Designing a minibinder against histidyl-tRNA synthetase

The target is histidyl-tRNA synthetase from Flavobacteriales, or possibly one domain of it. The site combines several helices with a short strand and neighboring loops. Every structure and every effect on binding described here comes from computation, not measurement.

Target sequence: MKYTRLTKEQFEELHPEFTNFLATQSIDKAEWDKIKVEKPEVAEQELDVFSDLIWEGVLSKAEYLEHFSKNHIFLFQAFDTYVQSIVLKTLVTDVDFLTKEGLQWLSDNMFTETIEMKVGKKVFTEERNASVFALIQQGAFLSDGQLFKQINSIIES

Starting binder, 76 residues: QKTKYRVKVYRFNGNLAVRLRGDDGDEVPIPLSAAADDDDDDDDPKYSLTFEAKNDSEARLAAAISVYIFEVRTSQ

Co-folded model of the target and the binder:
Amino acid sequence: MKYTRLTKEQFEELHPEFTNFLATQSIDKAEWDKIKVEKPEVAEQELDVFSDLIWEGVLSKAEYLEHFSKNHIFLFQAFDTYVQSIVLKTLVTDVDFLTKEGLQWLSDNMFTETIEMKVGKKVFTEERNASVFALIQQGAFLSDGQLFKQINSIIES
Amino acid sequence: QKTKYRVKVYRFNGNLAVRLRGDDGDEVPIPLSAAADDDDDDDDPKYSLTFEAKNDSEARLAAAISVYIFEVRTSQ
Repeated sequence: MKYTRLTKEQFEELHPEFTNFLATQSIDKAEWDKIKVEKPEVAEQELDVFSDLIWEGVLSKAEYLEHFSKNHIFLFQAFDTYVQSIVLKTLVTDVDFLTKEGLQWLSDNMFTETIEMKVGKKVFTEERNASVFALIQQGAFLSDGQLFKQINSIIES
Repeated sequence: QKTKYRVKVYRFNGNLAVRLRGDDGDEVPIPLSAAADDDDDDDDPKYSLTFEAKNDSEARLAAAISVYIFEVRTSQ
């Protein structure tokens, strides 16, 4: 399997989707119940394939990711062949981006000399979705990219 | 060895917000928490799930699935 197996709770949440997945293979509930008993290795394979399909859907829709720490914010936009990054670092002590107050301070001070901003680009050396998956494993969260878009529109103007 | 995590996903004023909390109560930073002081007032759709994971890395992966589920179900 390419990614990770879904948790039990996620399979329960995605049960209608899993039922549709089996139906595309002409497997109804009765046949699935039979497979689980008589062919458990096939049943495990179905769970793995479904998990990878869900992950491919998640990762293919993932365009923006963000990672916050006390002193740094990493903003990502993932394209087909590369990721563009914007890194914000506070140069002022007593600011903590992991707090509401720190984020409000950032909103008020983002384009001042108290914030160091660096832009980067990295071409993927592996498949795009594998690279995005690794970012999530390293601490990134999916986002709608509002902060990235705001900063990028100013940089490009 | 697994611990419990709780993920909440919701949308406030068009902004996606995600909270992930482990057994010790520590919150993972959420980039869209501009909706600042909302507790569970129910003006917007929400999704939550309690699940077990081995560590924060596995929990973040699970949270990404929850975001996907929320988006797919609220766009219908």

The binder's helix lies across target Trp55 and Ile136, its third strand runs past target Glu9 and Glu13, and a loop reaches target Phe141. Each round edits the running best, initially this starting design.

Round 1 is p.Gly14Ala+p.Thr50Leu. Binder Gly14, in a loop, grazes target Asp144, and Thr50, in the third strand, grazes target Glu9. This binder is predicted to underperform the running best by far. It has no reliable placement on the target, which such marginal contacts do not explain.

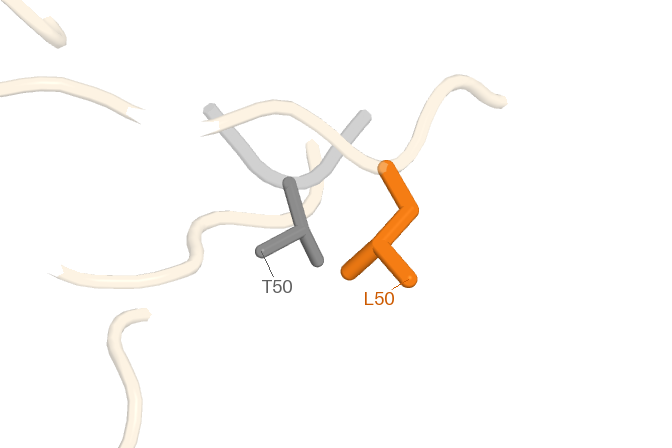
The p.Thr50Leu edit, with no target residue near enough to draw; in close-ups the old side chain is gray, the new one orange and target residues blue. Throughout, dashed lines are the polar contacts of just the one model drawn; only those that persist from model to model count as bonds in the text.

Round 2 is p.Phe51Arg+p.Ala64His. Binder Phe51, in the third strand, rests against target Glu9, and helix residue Ala64 against target Trp55 and Ile136. The variant seems, in the model, to bind far less strongly than the running best. Its position becomes uncertain. A polar histidine may suit that greasy patch poorly, though the arginine could also be responsible.

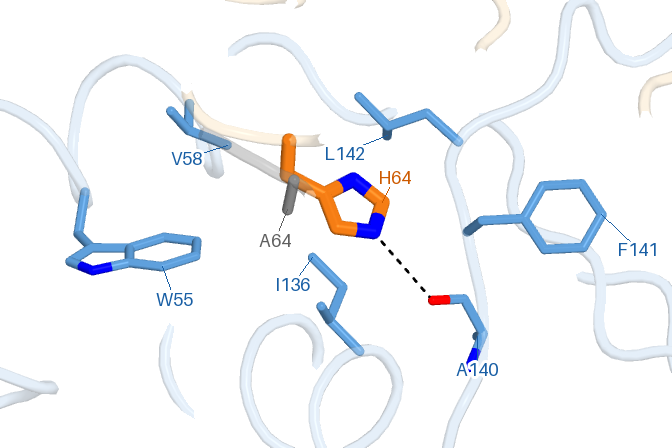
The p.Ala64His edit with target Trp55, Ile136 and Phe141.

Round 3 is p.Phe51Tyr+p.Arg60Tyr. Binder Phe51 meets target Glu9, and helix residue Arg60 meets target Gly139 and Phe141. The modeled complex suggests that the pair loosens binding. Tyr60 adds target Ala140, but Tyr51 holds no lasting contact, and binder Arg73 loses its salt bridge to target Glu13. The losses may outweigh the gain.

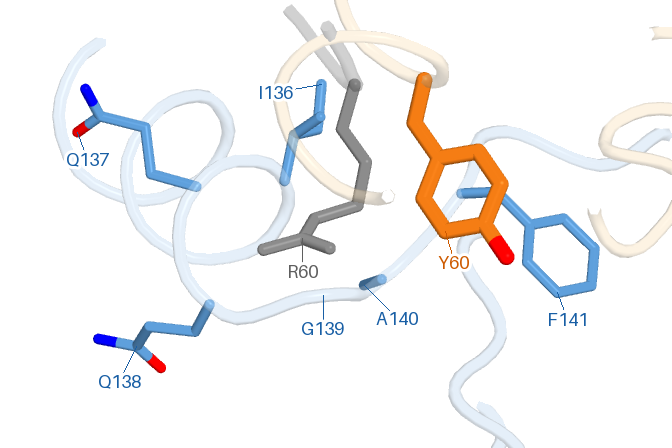
The p.Arg60Tyr edit with target Gly139, Ala140 and Phe141.

Round 4 is p.Leu20Arg+p.Arg73Tyr. Binder Leu20, in the second strand, brushes target Phe141. Arg73, near the helix's end, forms salt bridges with target Glu13 and Glu17 and hydrogen-bonds to the Glu13 backbone. This binder is computed to fall far short of the running best. No dependable complex emerges, perhaps because tyrosine cannot pair with the acids or because arginine disrupts a hydrophobic position.

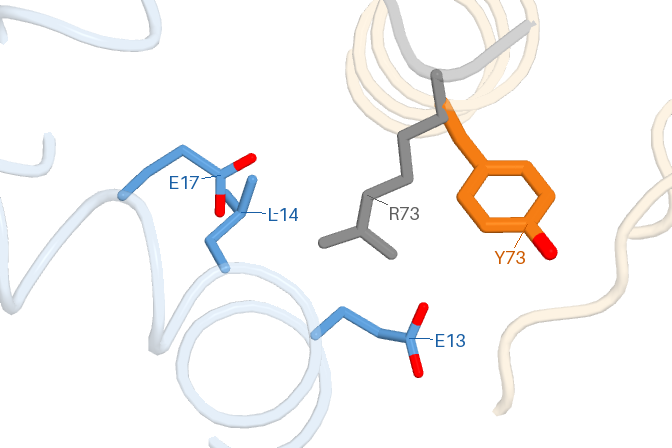
The p.Arg73Tyr edit with target Glu13, Leu14 and Glu17.

Round 5 is p.Ile65Phe+p.Arg73Asn. Binder Ile65, mid-helix, nestles among target Leu6, Gln10, Ile54 and Trp55, while Arg73 pairs with the target's glutamates. Predicted binding is much weaker than for the running best. The binder finds no settled position. Phenylalanine may overfill the hollow, and asparagine lacks arginine's charge and reach.

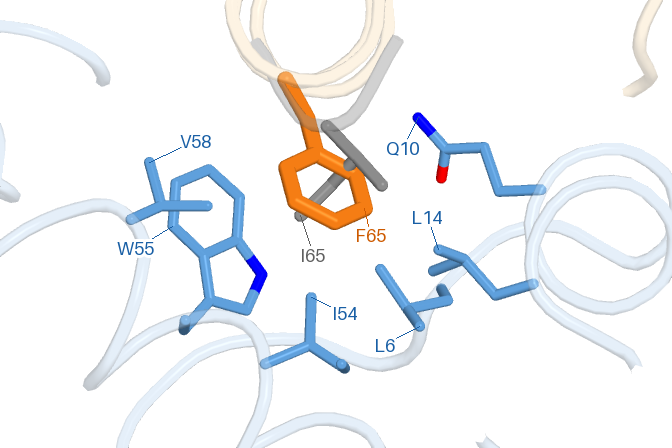
The p.Ile65Phe edit with target Leu6, Gln10, Ile54 and Trp55.

Round 6 is p.Ala64Leu. Binder Ala64 offers only a methyl group to target Trp55 and Ile136. The model suggests that the edit tightens binding, and it becomes the running best. Leu64 keeps those partners and reaches target Phe141 and Leu142, while binder Ala63 also meets Phe141. Filling this hydrophobic space probably outweighs the losses, which include binder Asn15's hydrogen bond to target Gln146.

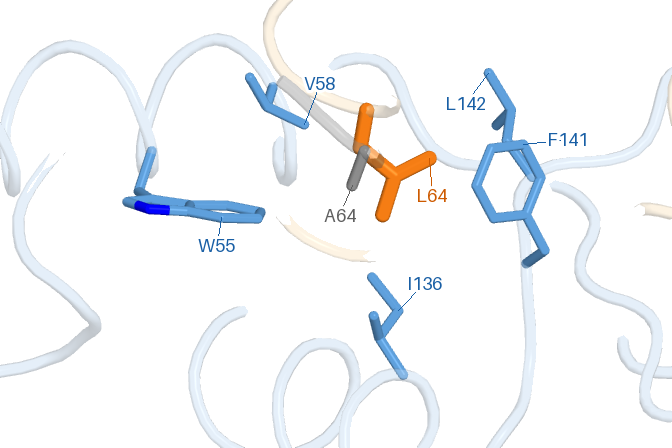
The p.Ala64Leu edit with target Trp55, Ile136, Phe141 and Leu142.

Round 7 is p.Glu52Arg+p.Ala63Phe. Binder Glu52, in the third strand, skims target Thr7 and Glu9, and helix residue Ala63 touches target Phe141. This binder is predicted to do far worse than the running best. It cannot be placed with confidence. Arginine near an acid looks attractive, but may be unhelpful here, and a ring at binder position 63 may crowd Phe141.

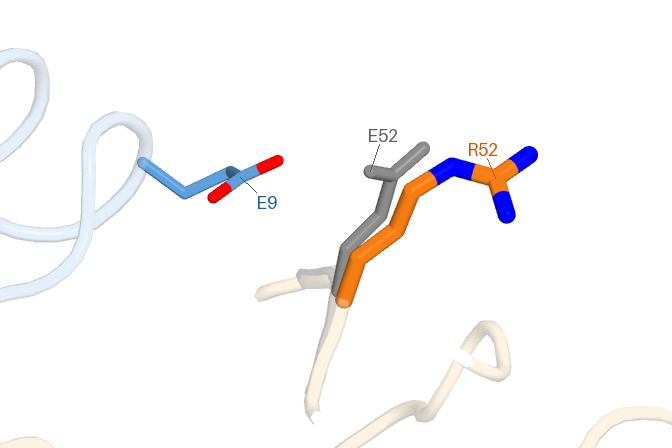
The p.Glu52Arg edit with target Glu9.

Round 8 is p.Arg60Trp+p.Val67Ile. On the binder's helix, Arg60 leans on target Phe141 and Val67 grazes target Leu142. The variant is expected to bind far less strongly than the running best. Trp60 still meets Phe141, but Ile67 has no consistent partner, and binder Ile30 and Ala63 both lose Phe141. The added bulk may displace them.

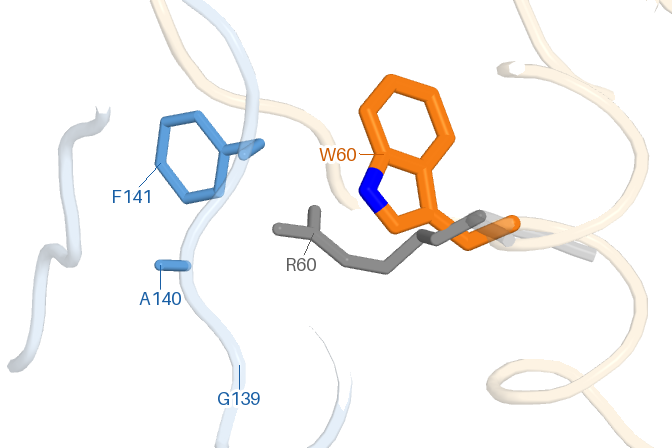
The p.Arg60Trp edit with target Gly139, Ala140 and Phe141.

Round 9 is p.Ile30Met+p.Tyr47Glu. Binder Ile30, in a loop, touches target Phe141, and Tyr47, in the third strand, lies against target Glu13. The modeled complex points to much looser binding. Neither new residue keeps a stable contact, and binder Ala63 again loses Phe141. Glutamate is plausibly repelled by Glu13, and flexible methionine may fit the ring less snugly.

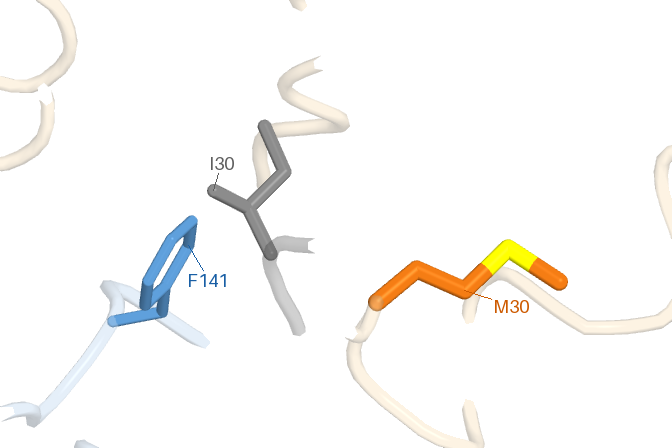
The p.Ile30Met edit with target Phe141.

Round 10 is p.Leu61Val+p.Ile69Val. On the binder's helix, Leu61 contacts target Trp55 and Ile136, and Ile69 contacts target Leu14. This binder is predicted to roughly match the running best, which stays in place. Both valines keep the same partners, suggesting that a smaller branched hydrophobe suffices at these positions.

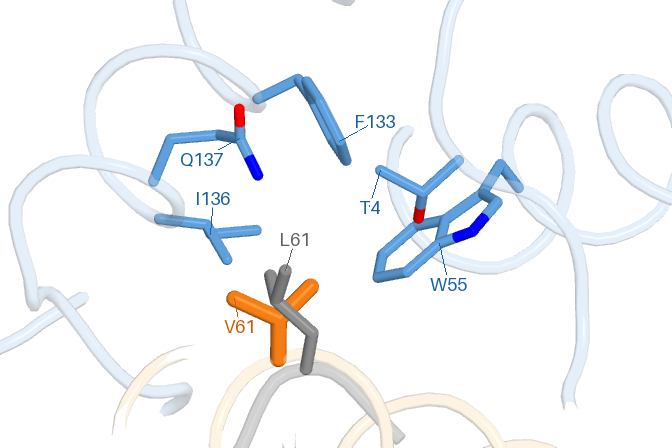
The p.Leu61Val edit with target Trp55, Phe133 and Ile136.

Round 11 is p.Ile30Leu+p.Ile65Val. Binder Ile30 touches target Phe141, and Ile65 sits among target Leu6, Gln10, Ile54 and Trp55. The variant seems, by computation, to bind more strongly than the running best, and replaces it. Leu30 keeps Phe141, Val65 gives up only Ile54, and binder Leu32 gains target Asp144. The subtler shapes may let the binder seat better, though neither edit can be credited alone.

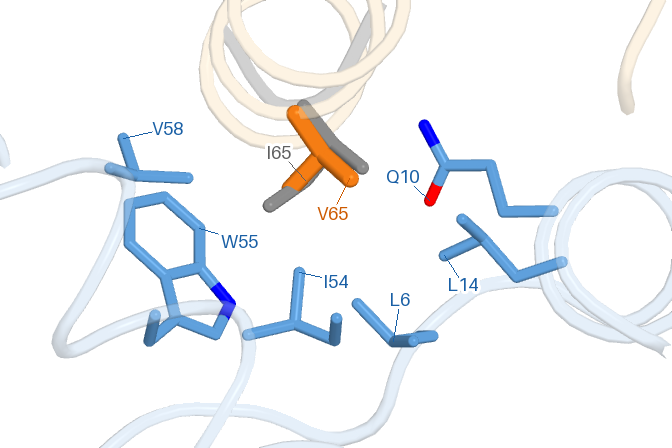
The p.Ile65Val edit with target Leu6, Gln10, Ile54 and Trp55.

Round 12 is p.Phe51His+p.Leu64Lys. Binder Phe51 covers target Thr7 and Glu9, and Leu64 lies among target Trp55, Ile136 and Phe141. The model suggests that the pair greatly loosens binding. No trustworthy arrangement remains. Burying lysine's charge among hydrophobic residues is probably costly, and histidine may contribute too.

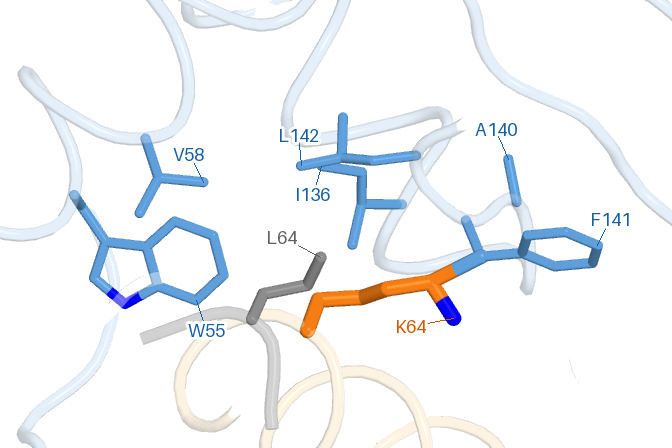
The p.Leu64Lys edit with target Trp55, Ile136 and Phe141.

Round 13 is p.Leu16Val+p.Arg73Gly. Binder Leu16, in the second strand, brushes target Leu142, and Arg73 bridges to target Glu13 and Glu17. This binder is predicted to trail the running best by a wide margin. Val16 has no regular contact, and Gly73 merely grazes target Gly139, in another part of the site. Without the arginine, the binder may have shifted.

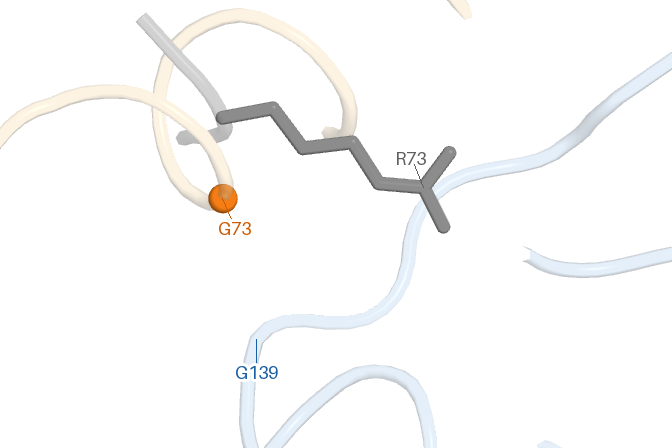
The p.Arg73Gly edit with target Gly139.

Round 14 is p.Leu32Ser+p.Leu61Ile. Binder Leu32, in a loop, lies along target Leu142, Ser143 and Asp144, and Leu61 touches target Trp55. The variant is expected to bind more strongly than the running best, and both edits are carried forward. Ile61 keeps Trp55. Ser32 touches target Phe141 and hydrogen-bonds to target Glu66 and the Leu142 backbone.

Nearby, binder Arg11 gains a salt bridge to target Asp144, the binder's Leu16 backbone hydrogen-bonds to that same residue, and binder Asn15 regains target Gln146. Binder Leu64 loses target Trp55. A small polar side chain may make room for this polar network, although the isoleucine's share is unknown.

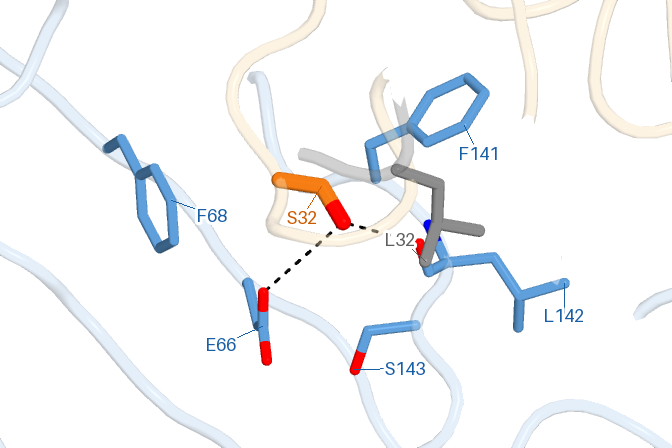
The p.Leu32Ser edit with target Glu66, Phe141 and Leu142.

Round 15 is p.Ile69Met. Binder Ile69 rests against target Leu14. The modeled complex suggests that the edit loosens binding. Met69 keeps Leu14 and adds target Glu13, but the network at target Asp144 and Gln146 disappears. The longer side chain may nudge the whole binder out of register.

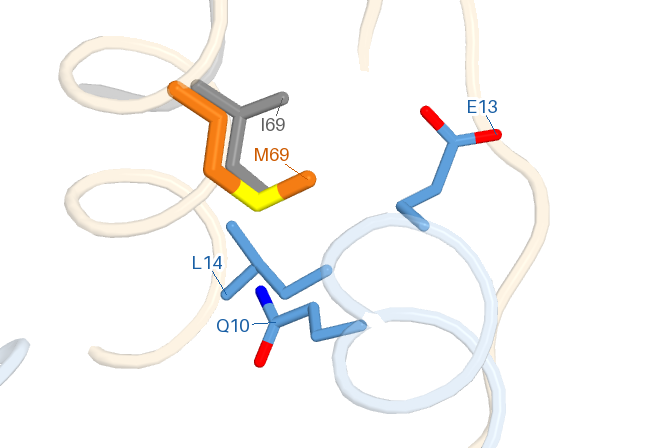
The p.Ile69Met edit with target Gln10, Glu13 and Leu14.

Round 16 is p.Phe51Leu+p.Ala62Ser. Binder Phe51 covers target Thr7 and Glu9, and the backbone of helix residue Ala62 hydrogen-bonds to target Gln10. This binder is computed to perform far below the running best. Ser62 retains the bond, but Leu51 only skims Glu9 and the polar network is lost. Leucine may lack the breadth of the ring, though the serine could also matter.

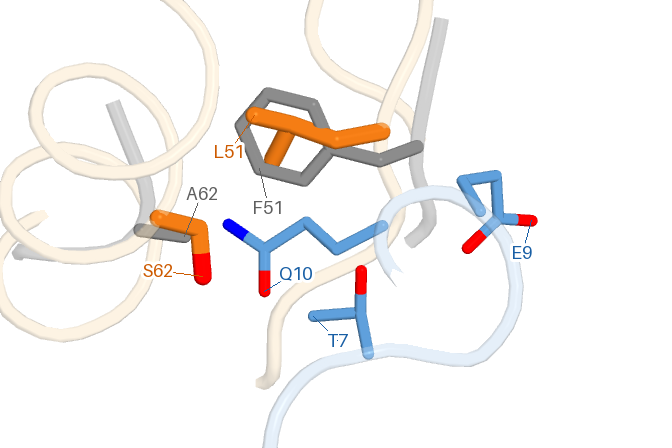
The p.Phe51Leu+p.Ala62Ser edits with target Thr7, Glu9 and Gln10.

Round 17 is p.Pro31Ile+p.Glu52Arg. Binder Pro31, in the loop, contacts target His67, Phe68 and Phe141 and shares a backbone hydrogen bond with Phe68. Binder Glu52 skims target Thr7 and Glu9. Predicted binding is far weaker than for the running best. Ile31 keeps only its packing against Phe68, Arg52 gains no salt bridge, and the polar network goes. Proline's rigidity may be what shapes this loop for the target's strand.

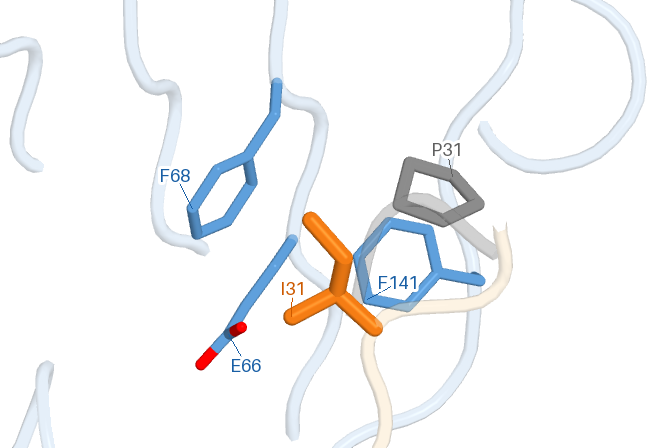
The p.Pro31Ile edit with target Glu66, Phe68 and Phe141.

Round 18 is p.Phe51Met+p.Ile61Thr. Binder Phe51 covers target Thr7 and Glu9, and Ile61 meets target Trp55. The model suggests that the pair loosens binding. Met51 keeps both partners, and Thr61 adds target Ile136 and a hydrogen bond to target Gln137. Yet the polar network is lost, which may cost more than these local gains return.

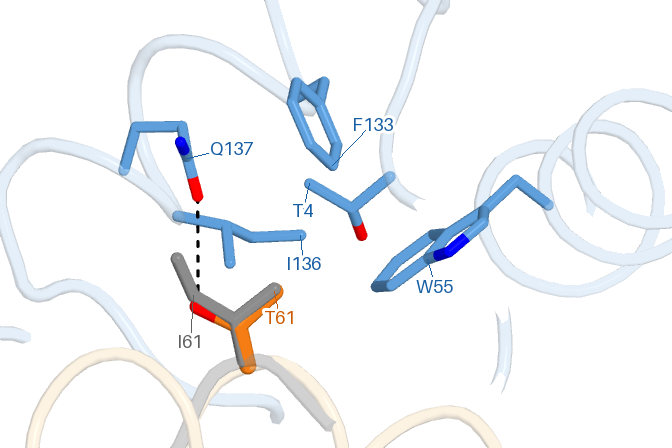
The p.Ile61Thr edit with target Trp55, Ile136 and Gln137.

Round 19 is p.Ile61Ala. Binder Ile61 leans on target Trp55. This binder is predicted to underperform the running best by far. Ala61 still touches Trp55, but the polar network again vanishes. A methyl group is probably too small to hold the helix as the branched hydrophobes do.

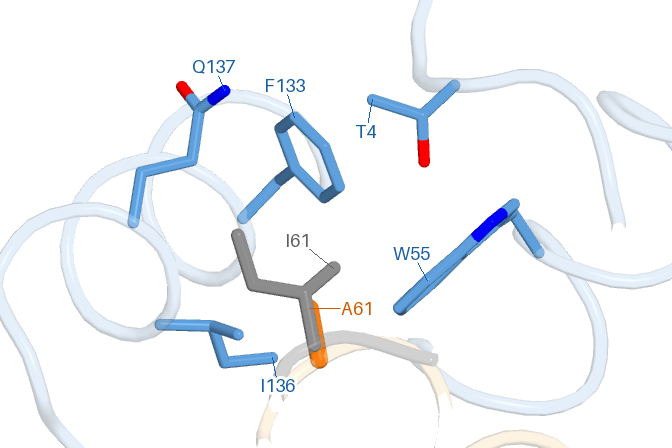
The p.Ile61Ala edit with target Trp55, Phe133 and Ile136.

The overall best is the round 14 design, carrying p.Ile30Leu+p.Leu32Ser+p.Leu61Ile+p.Ala64Leu+p.Ile65Val. Its interface is confidently modeled, and it is predicted to bind far better than the start.

Final binder: QKTKYRVKVYRFNGNLAVRLRGDDGDEVPLPSSAAADDDDDDDDPKYSLTFEAKNDSEARIAALVSVYIFEVRTSQ

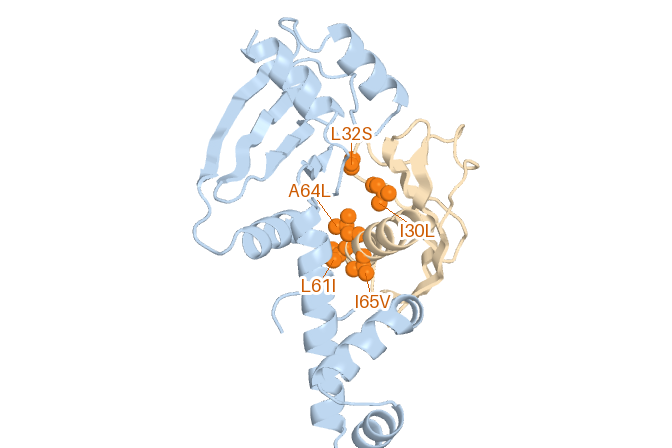
The final complex, with the target pale blue, the binder pale orange and side chains that differ from the start as orange spheres.

The predictions favor medium-sized hydrophobic side chains along the binder's helix: isoleucine at 61 against target Trp55, leucine at 64 against target Ile136, Phe141 and Leu142, valine at 65 beside target Leu6, Gln10 and Trp55, and isoleucine or valine at 69 against target Leu14. In the binder's loop they favor Leu30 and Pro31 around target Phe141, followed by a small hydrogen-bonding Ser32. That arrangement accompanies the network from binder Arg11, Asn15 and Leu16 to target Asp144 and Gln146.

Along the target's Glu9 and Glu13, the predictions favor keeping binder Tyr47, Phe51 and Arg73, although these were only ever replaced alongside other edits. Single edits argue against alanine at binder position 61 and methionine at 69. Paired edits more tentatively argue against polar or charged side chains at 64, aromatic bulk at 60, 63 or 65, and an acid at 47. An added local contact is no sure gain here if the rest of the interface slips.